Side-chain edits in a minibinder against a DUF1795 protein

The target, a DUF1795 domain-containing protein from Enterobacterales: MYHFNEGTIDLPDEWKDVTINVLSTSENDAGGLSFTISRDTPPWGMAFREFAEREITLLSTQLKNFSEIERVRDPLDNYESVSCEFSWSSTQGNIHQLMFFVSAAKNVLILNATMPALLSESQKALILSLLNTLVLRDK

The starting design, an 89-residue minibinder: SPEEAEQAHIRLMFRIALSKIDAESMRLGLTLLEITARERRDGDDIYVVFDALLRRGDDEYSVTLGYHTDTGEYTYNGEVKTFADILNQ

Backbone model:
């Protein structure tokens, strides 16, 4: 059964959900916080933390001038999770991101906050408080 | 399995590309409003094709671009281009 915001549809297994949720805190201008949500399924037999660590390692090899600022185990109160704050050099300038990996029943949610500058402690606290309201649907 | 490893690689390259598109849009003064992604295969080449809706002020921009899962290059109309160059089409 496939779930979307408005309901469900029974779809064949070969259909893939390519949904990316995009959210912004700013009133439409660059320089505000951008937030994306995507999904992945770890390879069979790979534990959640092994998956998250592998993904962060691969990001570090693929992003120009990747610099890890902080990594936190279980930053969320109600879900097994990992966060990684890092910076890297885009072709348009330096970028700061705070990425959360959240273990769900059958997959991993990847929630990524993006800023053109270092996230303030108040921005990080706000993001954490919002993510602690997360409630995942049962299958 | 080899299929599982390939799909894991494609999903990683998708996330890298998504992070890049979001970041580069922000640096160009654009707000990313909507984005979808799909896999496209062309022989041995595998792309993640993105359809993005972007905004600056009252103006909206729609763009379709590819991201090569092995080279990490953006493509537009079959040509390798920077993100900025794609938006100036």

The site spanned the face of a target sheet, including Ile20, Val22, Ser34, Asp40 and Trp88, an adjoining helix bearing Glu55, Leu58, Leu59 and Gln62, and loops around Gln92 and Pro116. The binder laid its first helix across this surface and set its first strand beside target Ile20 and Val22.

All structures here were predicted, and every outcome was inferred from them without any measurement. Each variant was made from, and compared with, the best design so far, called the parent.

1. Binder Arg11, in the first helix, was changed to Ala. The arginine had formed a salt bridge with target Asp40. The variant performed about as well as the parent in silico and was not kept. Alanine only grazed Asp40, and binder Ser19 lost its hydrogen bond to target Asn112, suggesting that neither interaction was essential.

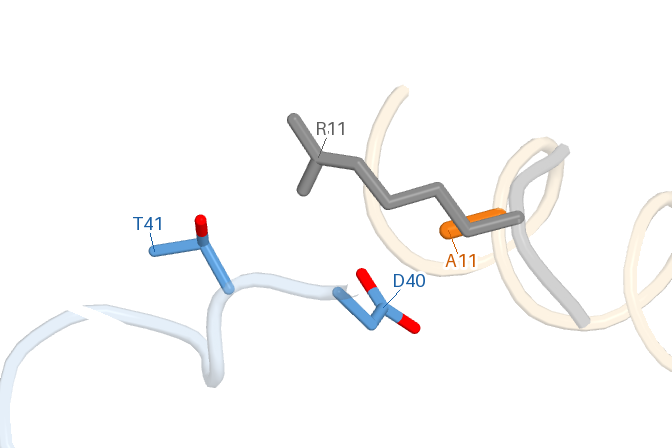
Arg11 to Ala near target Asp40 and Thr41, with the old side chain in gray, the new one in orange and target residues in blue. In every panel, a dashed line is a polar contact in that particular model; the text goes by what most predictions agree on, which may be fewer bonds.

2. The edit Arg55 to Leu fell in the binder's second strand, where the arginine had just brushed target Asn28. It was expected to make little difference, and the parent stayed. Leucine found no lasting contact with the target, so this position probably lay too far out to matter.

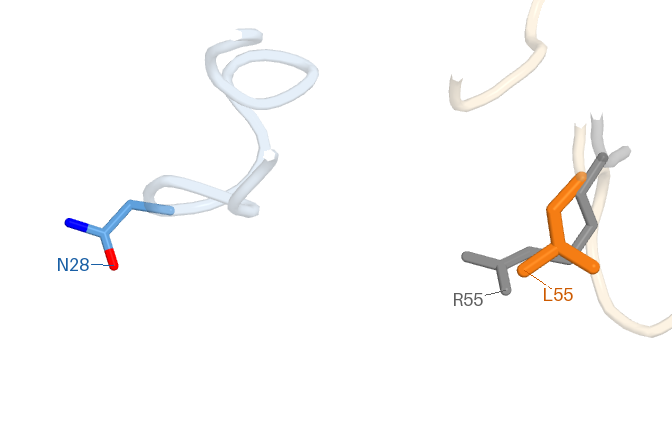
Arg55 to Leu, shown with target Asn28.

3. Binder Phe14, which rested against target Ile20 from the first helix, was changed to Arg. The modelled interface improved, and the edit was carried forward. Arg14 made only glancing contact with target Val18 and Arg39. Elsewhere, binder Arg11 gained a hydrogen bond to the backbone of target Thr41, while binder Glu24 lost contact with target Thr91 and Gln92. These contacts did not clearly explain the gain.

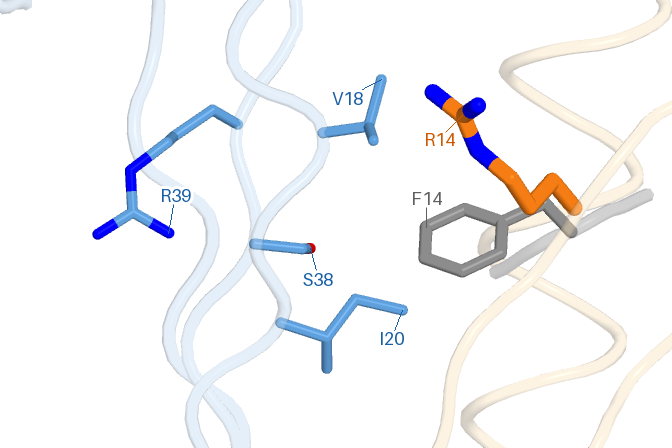
Phe14 to Arg among target Val18, Ile20, Ser38 and Arg39.

4. Leu12 to Thr altered a binder residue lying against Glu55 and Leu58 of the target helix. This variant outperformed the parent in silico and replaced it. Threonine kept both contacts and added a hydrogen bond to Glu55, against which binder Arg15 now also settled. A smaller side chain with a hydroxyl group probably suited this partly charged surface better than leucine did.

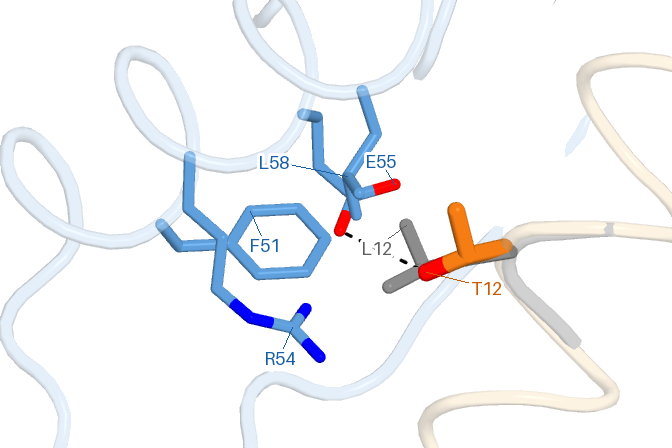
Leu12 to Thr facing target Phe51, Arg54, Glu55 and Leu58.

5. In the binder's first strand, Ala37 was changed to Ile. The alanine had scarcely reached target Val18 and Ile20. The edit was predicted to destabilize the complex severely and was dropped. Isoleucine did pack against both residues, so the contacts alone did not explain the loss. Its branched bulk may have hindered the strand's close approach to the target.

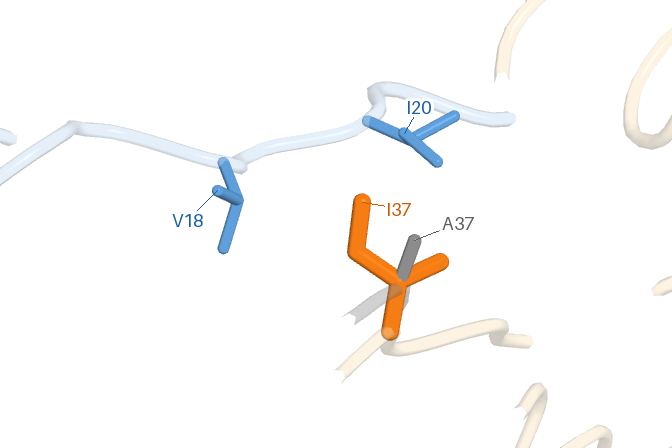
Ala37 to Ile beside target Val18 and Ile20.

6. Binder Arg27, late in the first helix, was changed to Trp. It had lain against target Gln92, Gly93, Ile95 and Pro116 and hydrogen-bonded to the backbone of Asn94 and Pro116. The variant underperformed in silico, so arginine stayed. Tryptophan covered the same residues but traded those bonds for one to the Gln92 backbone. Its rigid ring was probably less able than a flexible arginine to satisfy the loop carbonyls.

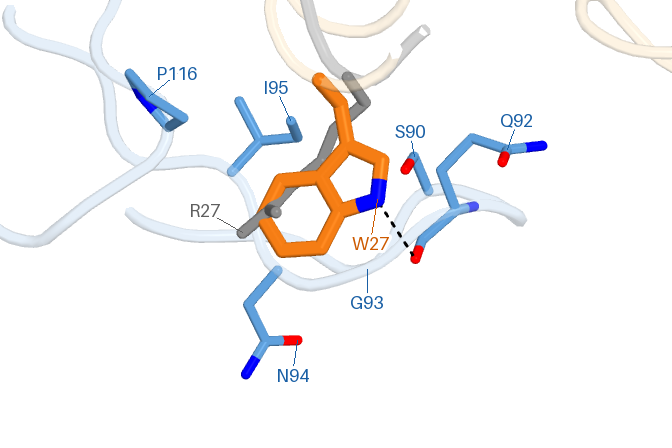
Arg27 to Trp among target Ser90, Gln92, Gly93, Asn94, Ile95 and Pro116.

7. Arg11 to Asn replaced the binder side chain that paired with target Asp40 and bonded to the backbone of Thr41. The modelled interface was neither clearly better nor worse, and the parent was retained. Asparagine touched Asp40 and hydrogen-bonded to it. Together with the alanine variant, this suggested that a positive charge was optional here.

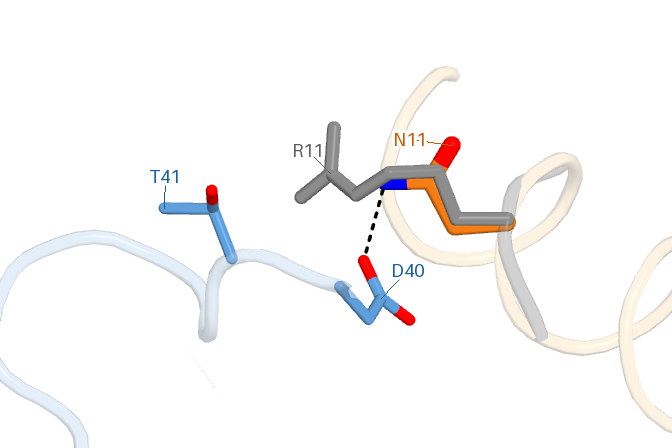
Arg11 to Asn next to target Asp40 and Thr41.

8. Two binder edits came together, Asp22 to Asn and Met26 to Thr. Asp22 had hydrogen-bonded to target Ser34 and Thr114, while Met26 had nestled among Ser34, Thr114, Met115 and Pro116. The pair was expected to hurt greatly and was discarded. Asn22 touched Thr114 but made neither bond, and Thr26 met target Ile95, Met115 and Pro116 without reaching Ser34 or Thr114. Lost hydrogen bonds, shorter reach or both could have been responsible.

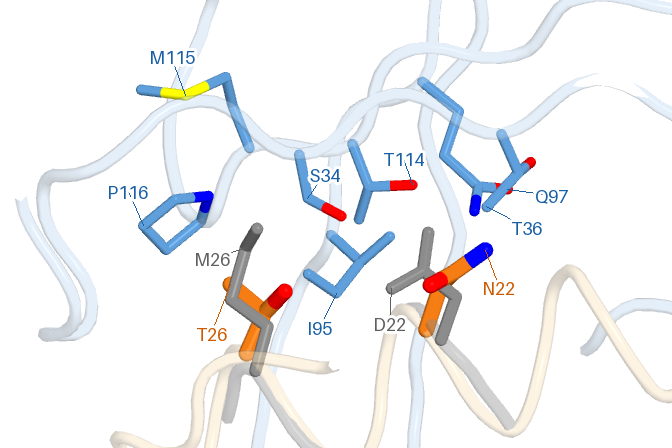
Asp22 to Asn and Met26 to Thr, with target Ser34, Ile95, Thr114, Met115 and Pro116.

9. Binder Ser19, in the first helix, was changed to Ala. Serine had hydrogen-bonded to target Gln97 through both its side chain and its backbone. The edit was predicted to stabilize the complex and became part of the parent. Only the backbone bond remained. Alanine favors helices, and the hydroxyl may have cost more to strip of water than its bond repaid.

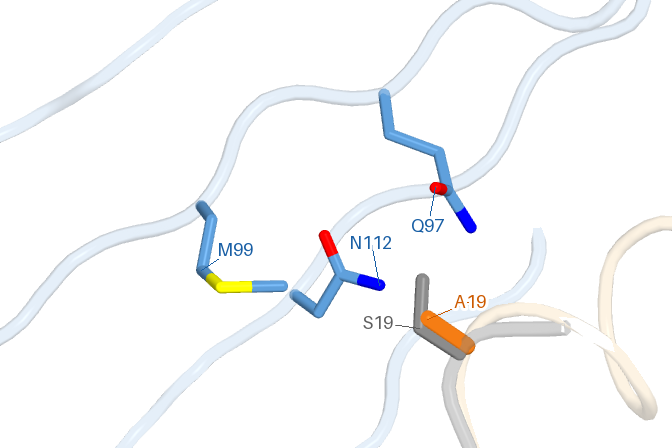
Ser19 to Ala opposite target Gln97, Met99 and Asn112.

10. Leu32 to Arg changed a residue of the binder's first strand that leaned on target Val22. The modelled interface deteriorated sharply, and leucine was retained. Arginine left Val22 and hydrogen-bonded to target Ser34, while binder Asp22 lost its own bond to Ser34 and turned to target Thr36 and Asn112. The edit probably both removed useful hydrophobic packing and disturbed the neighboring polar network.

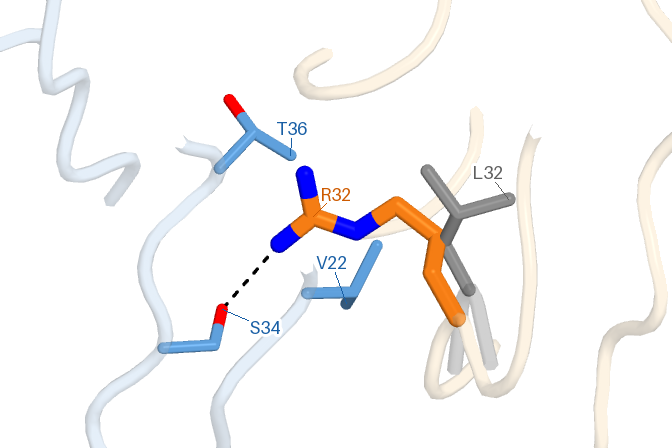
Leu32 to Arg near target Val22, Ser34 and Thr36.

11. Binder Ala23, whose methyl group sat against target Trp88 and Ile95, was changed to Lys. The variant underperformed by a wide margin in silico and was set aside. It could not be placed reliably on the target, so its contacts were unknown. A long, charged side chain most likely had no room in this hydrophobic spot.

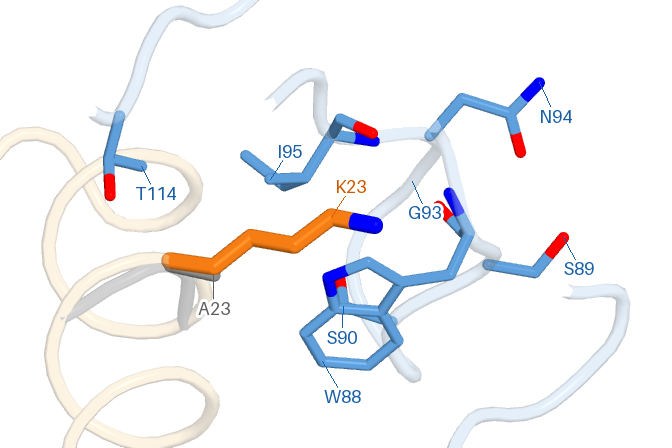
Ala23 to Lys, with the variant laid onto the parent's pose near target Trp88, Ser90, Ile95 and Thr114.

12. Binder Asp22 was changed to Val, and Met26 to Gln. The aspartate had bonded to target Ser34 and Thr114, and the methionine had contacted Leu33, Ser34, Thr114, Met115 and Pro116. Together the edits were predicted to destabilize the complex strongly, and neither was kept. Binder Val22 rested against target Thr36 and Thr114, while Gln26 hydrogen-bonded to the target backbone at Gly32, Thr114 and Met115. These gains apparently could not offset the lost aspartate bonds and those of binder Arg27 to target Asn94 and Pro116, though neither edit could be blamed alone.

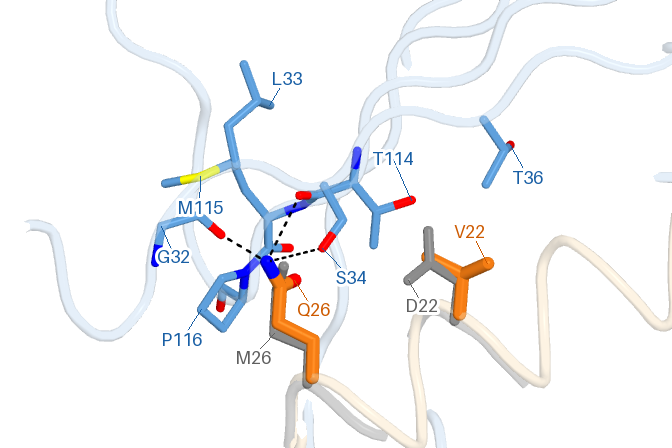
Asp22 to Val and Met26 to Gln, with target Gly32, Ser34, Thr36, Thr114, Met115 and Pro116.

13. Ile16 to Gln and Lys20 to Glu were made together, a turn apart on the binder helix. Ile16 had touched target Leu58, Leu59 and Gln62, and Lys20 had lain along Leu63 and Trp88. The pair was expected to help, and both edits were carried forward. Gln16 hydrogen-bonded to Gln62 and reached Leu63 and Trp88, while Glu20 met target Trp88 and Ser90. Binder Arg11 moved its salt bridge from target Asp40 to Glu55, and binder Thr12 lost its bond to Glu55 but gained contact with Leu59. The helix may have seated better overall, but the contributions of the two edits could not be separated.

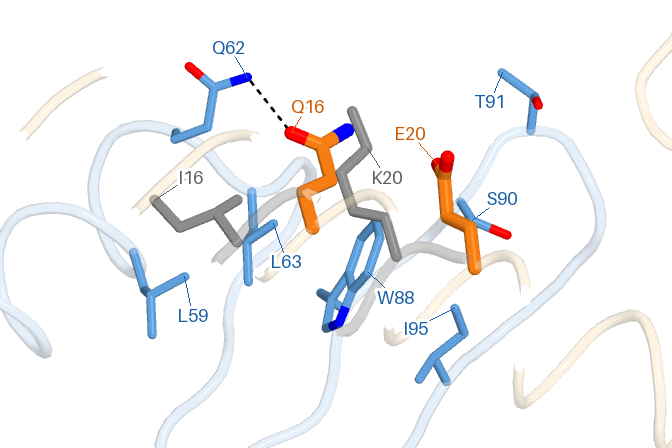
Ile16 to Gln and Lys20 to Glu, with target Leu59, Gln62, Leu63, Trp88 and Ser90.

14. Binder Leu18, a helix residue in contact with target Ile20, was changed to Ala. The modelled interface deteriorated, and the parent stood. Alanine still touched Ile20 but presumably buried less of it. Farther away, binder Arg11 returned its salt bridge to target Asp40, giving up Phe51 and Glu55.

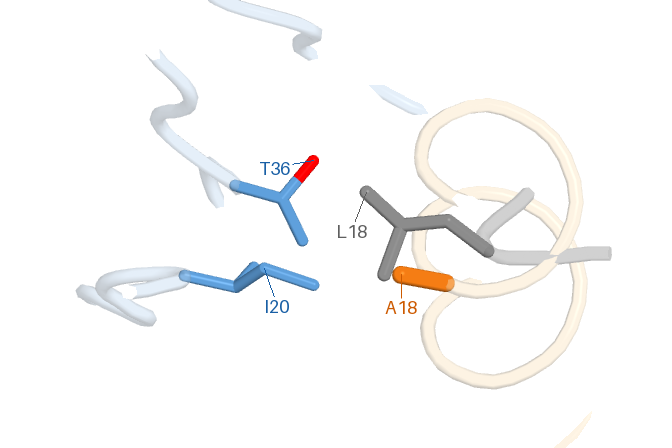
Leu18 to Ala beside target Ile20 and Thr36.

15. Thr12 to Ile edited a binder residue that now lay against target Leu58, Leu59 and Gln62. The change was expected to hurt substantially and was not adopted. Isoleucine kept both leucine contacts but lost Gln62, and binder Arg15 no longer packed against target Glu55. Since leucine had also ranked below threonine, the position seemed to prefer a small polar residue, even without a hydrogen bond to Glu55.

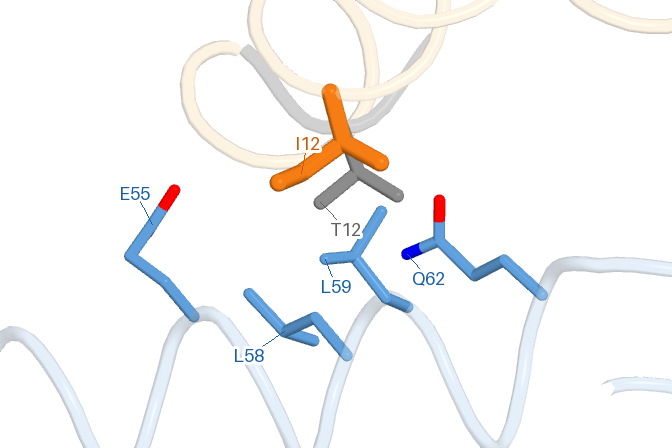
Thr12 to Ile facing target Glu55, Leu58, Leu59 and Gln62.

16. Binder Leu18, still resting on target Ile20, was changed to Val. In silico the variant underperformed, and leucine remained. Valine preserved the contact, while binder Arg11 shifted much as it had with Ala18. Both shorter residues fell behind, suggesting that leucine's reach mattered.

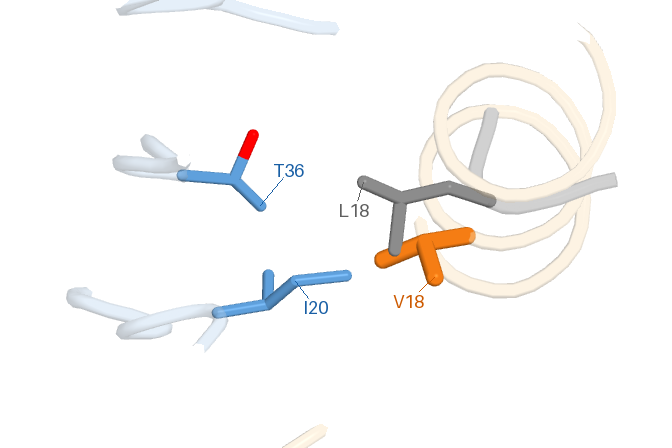
Leu18 to Val beside target Ile20 and Thr36.

17. Binder Arg15 was changed to Asp, and Asp22 to Gln. Arg15 had formed salt bridges with target Asp40 and Glu55 and touched Leu59, while Asp22 had bonded to target Ser34 and touched Thr114. The modelled interface deteriorated greatly, and the pair was rejected. Asp15 hydrogen-bonded to target Ser38, and Gln22 met Ser34 without bonding to it. Placing a carboxylate near two acidic residues was a likely penalty, although the edit at position 22 may have shared the blame.

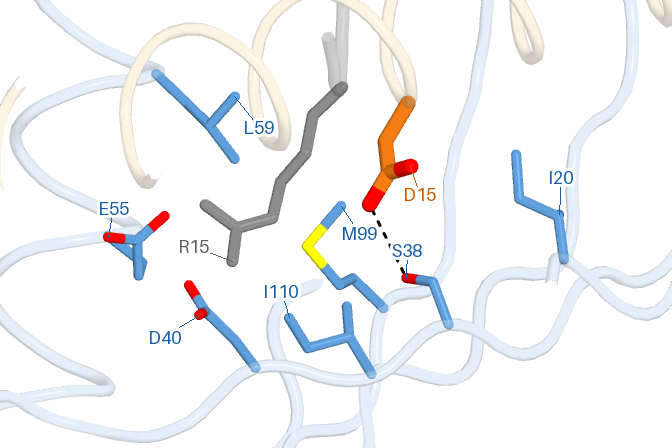
Arg15 to Asp among target Ser38, Asp40, Glu55 and Leu59.

18. Arg27 to Asp replaced the binder residue that lay against target Gln92, Gly93 and Pro116 and bonded to the backbone of Gly93 and Asn94. The edit was predicted to destabilize the complex severely and was left out. Aspartate retained only the Pro116 contact, and the binder shifted on the target. Short and unable to donate hydrogen bonds to carbonyls, it probably could not anchor this end of the helix.

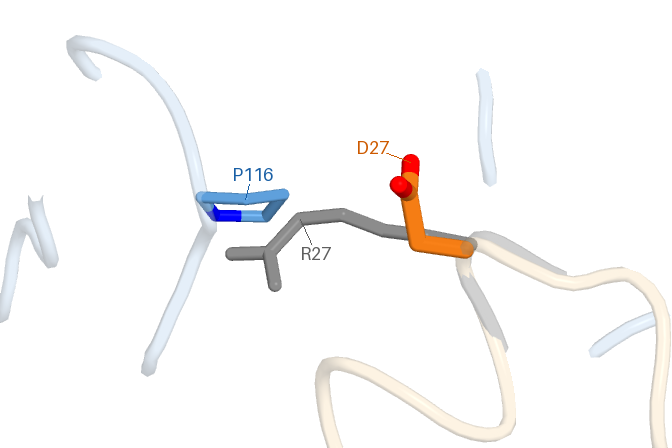
Arg27 to Asp near target Pro116, with the parent laid onto the variant's pose.

The best design overall was variant 13, which carried Leu12 to Thr, Phe14 to Arg, Ile16 to Gln, Ser19 to Ala and Lys20 to Glu. It far outperformed the starting design in silico, and its interface was predicted with confidence.

Its sequence: SPEEAEQAHIRTMRRQALAEIDAESMRLGLTLLEITARERRDGDDIYVVFDALLRRGDDEYSVTLGYHTDTGEYTYNGEVKTFADILNQ

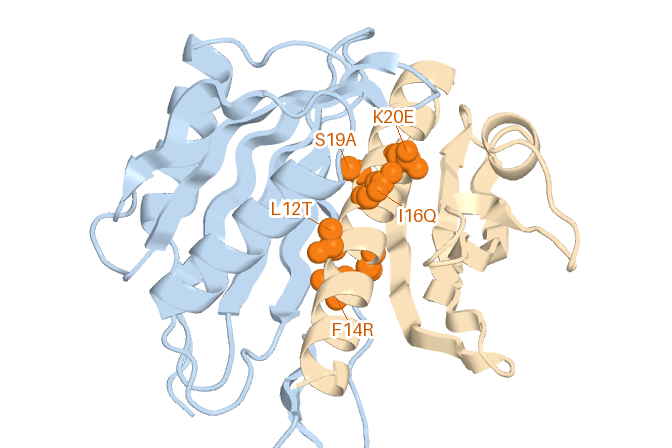
The whole final complex, with the target in pale blue, the binder in pale orange and the side chains that differ from the start as orange spheres.

Against this target, the predictions favored a binder helix with arginine at position 15, pairing with target Asp40 and Glu55, and at position 27, bonding to the target loop backbone around Asn94. They favored small binder residues at three places: Thr12, Ala19 and Ala23. Binder Leu18 and Leu32 supplied hydrophobic cover for target Ile20 and Val22, and arginine was preferred to phenylalanine at position 14 for unclear reasons.

The favored binder also had Gln16 and Glu20 near target Trp88, and Asp22 and Met26 near target Ser34 and Thr114. Support for these four, as for Arg15, came only from paired edits. Binder positions 11 and 55 tolerated the replacements tried.

The predictions argued against larger hydrophobic residues at binder positions 12 and 37, long positive side chains at 23 and 32, shorter ones at 18, and tryptophan or aspartate at 27. An added contact was no guarantee of a better modelled interface, as Ile37 showed. Size and polarity appeared to need matching to each small patch of the target.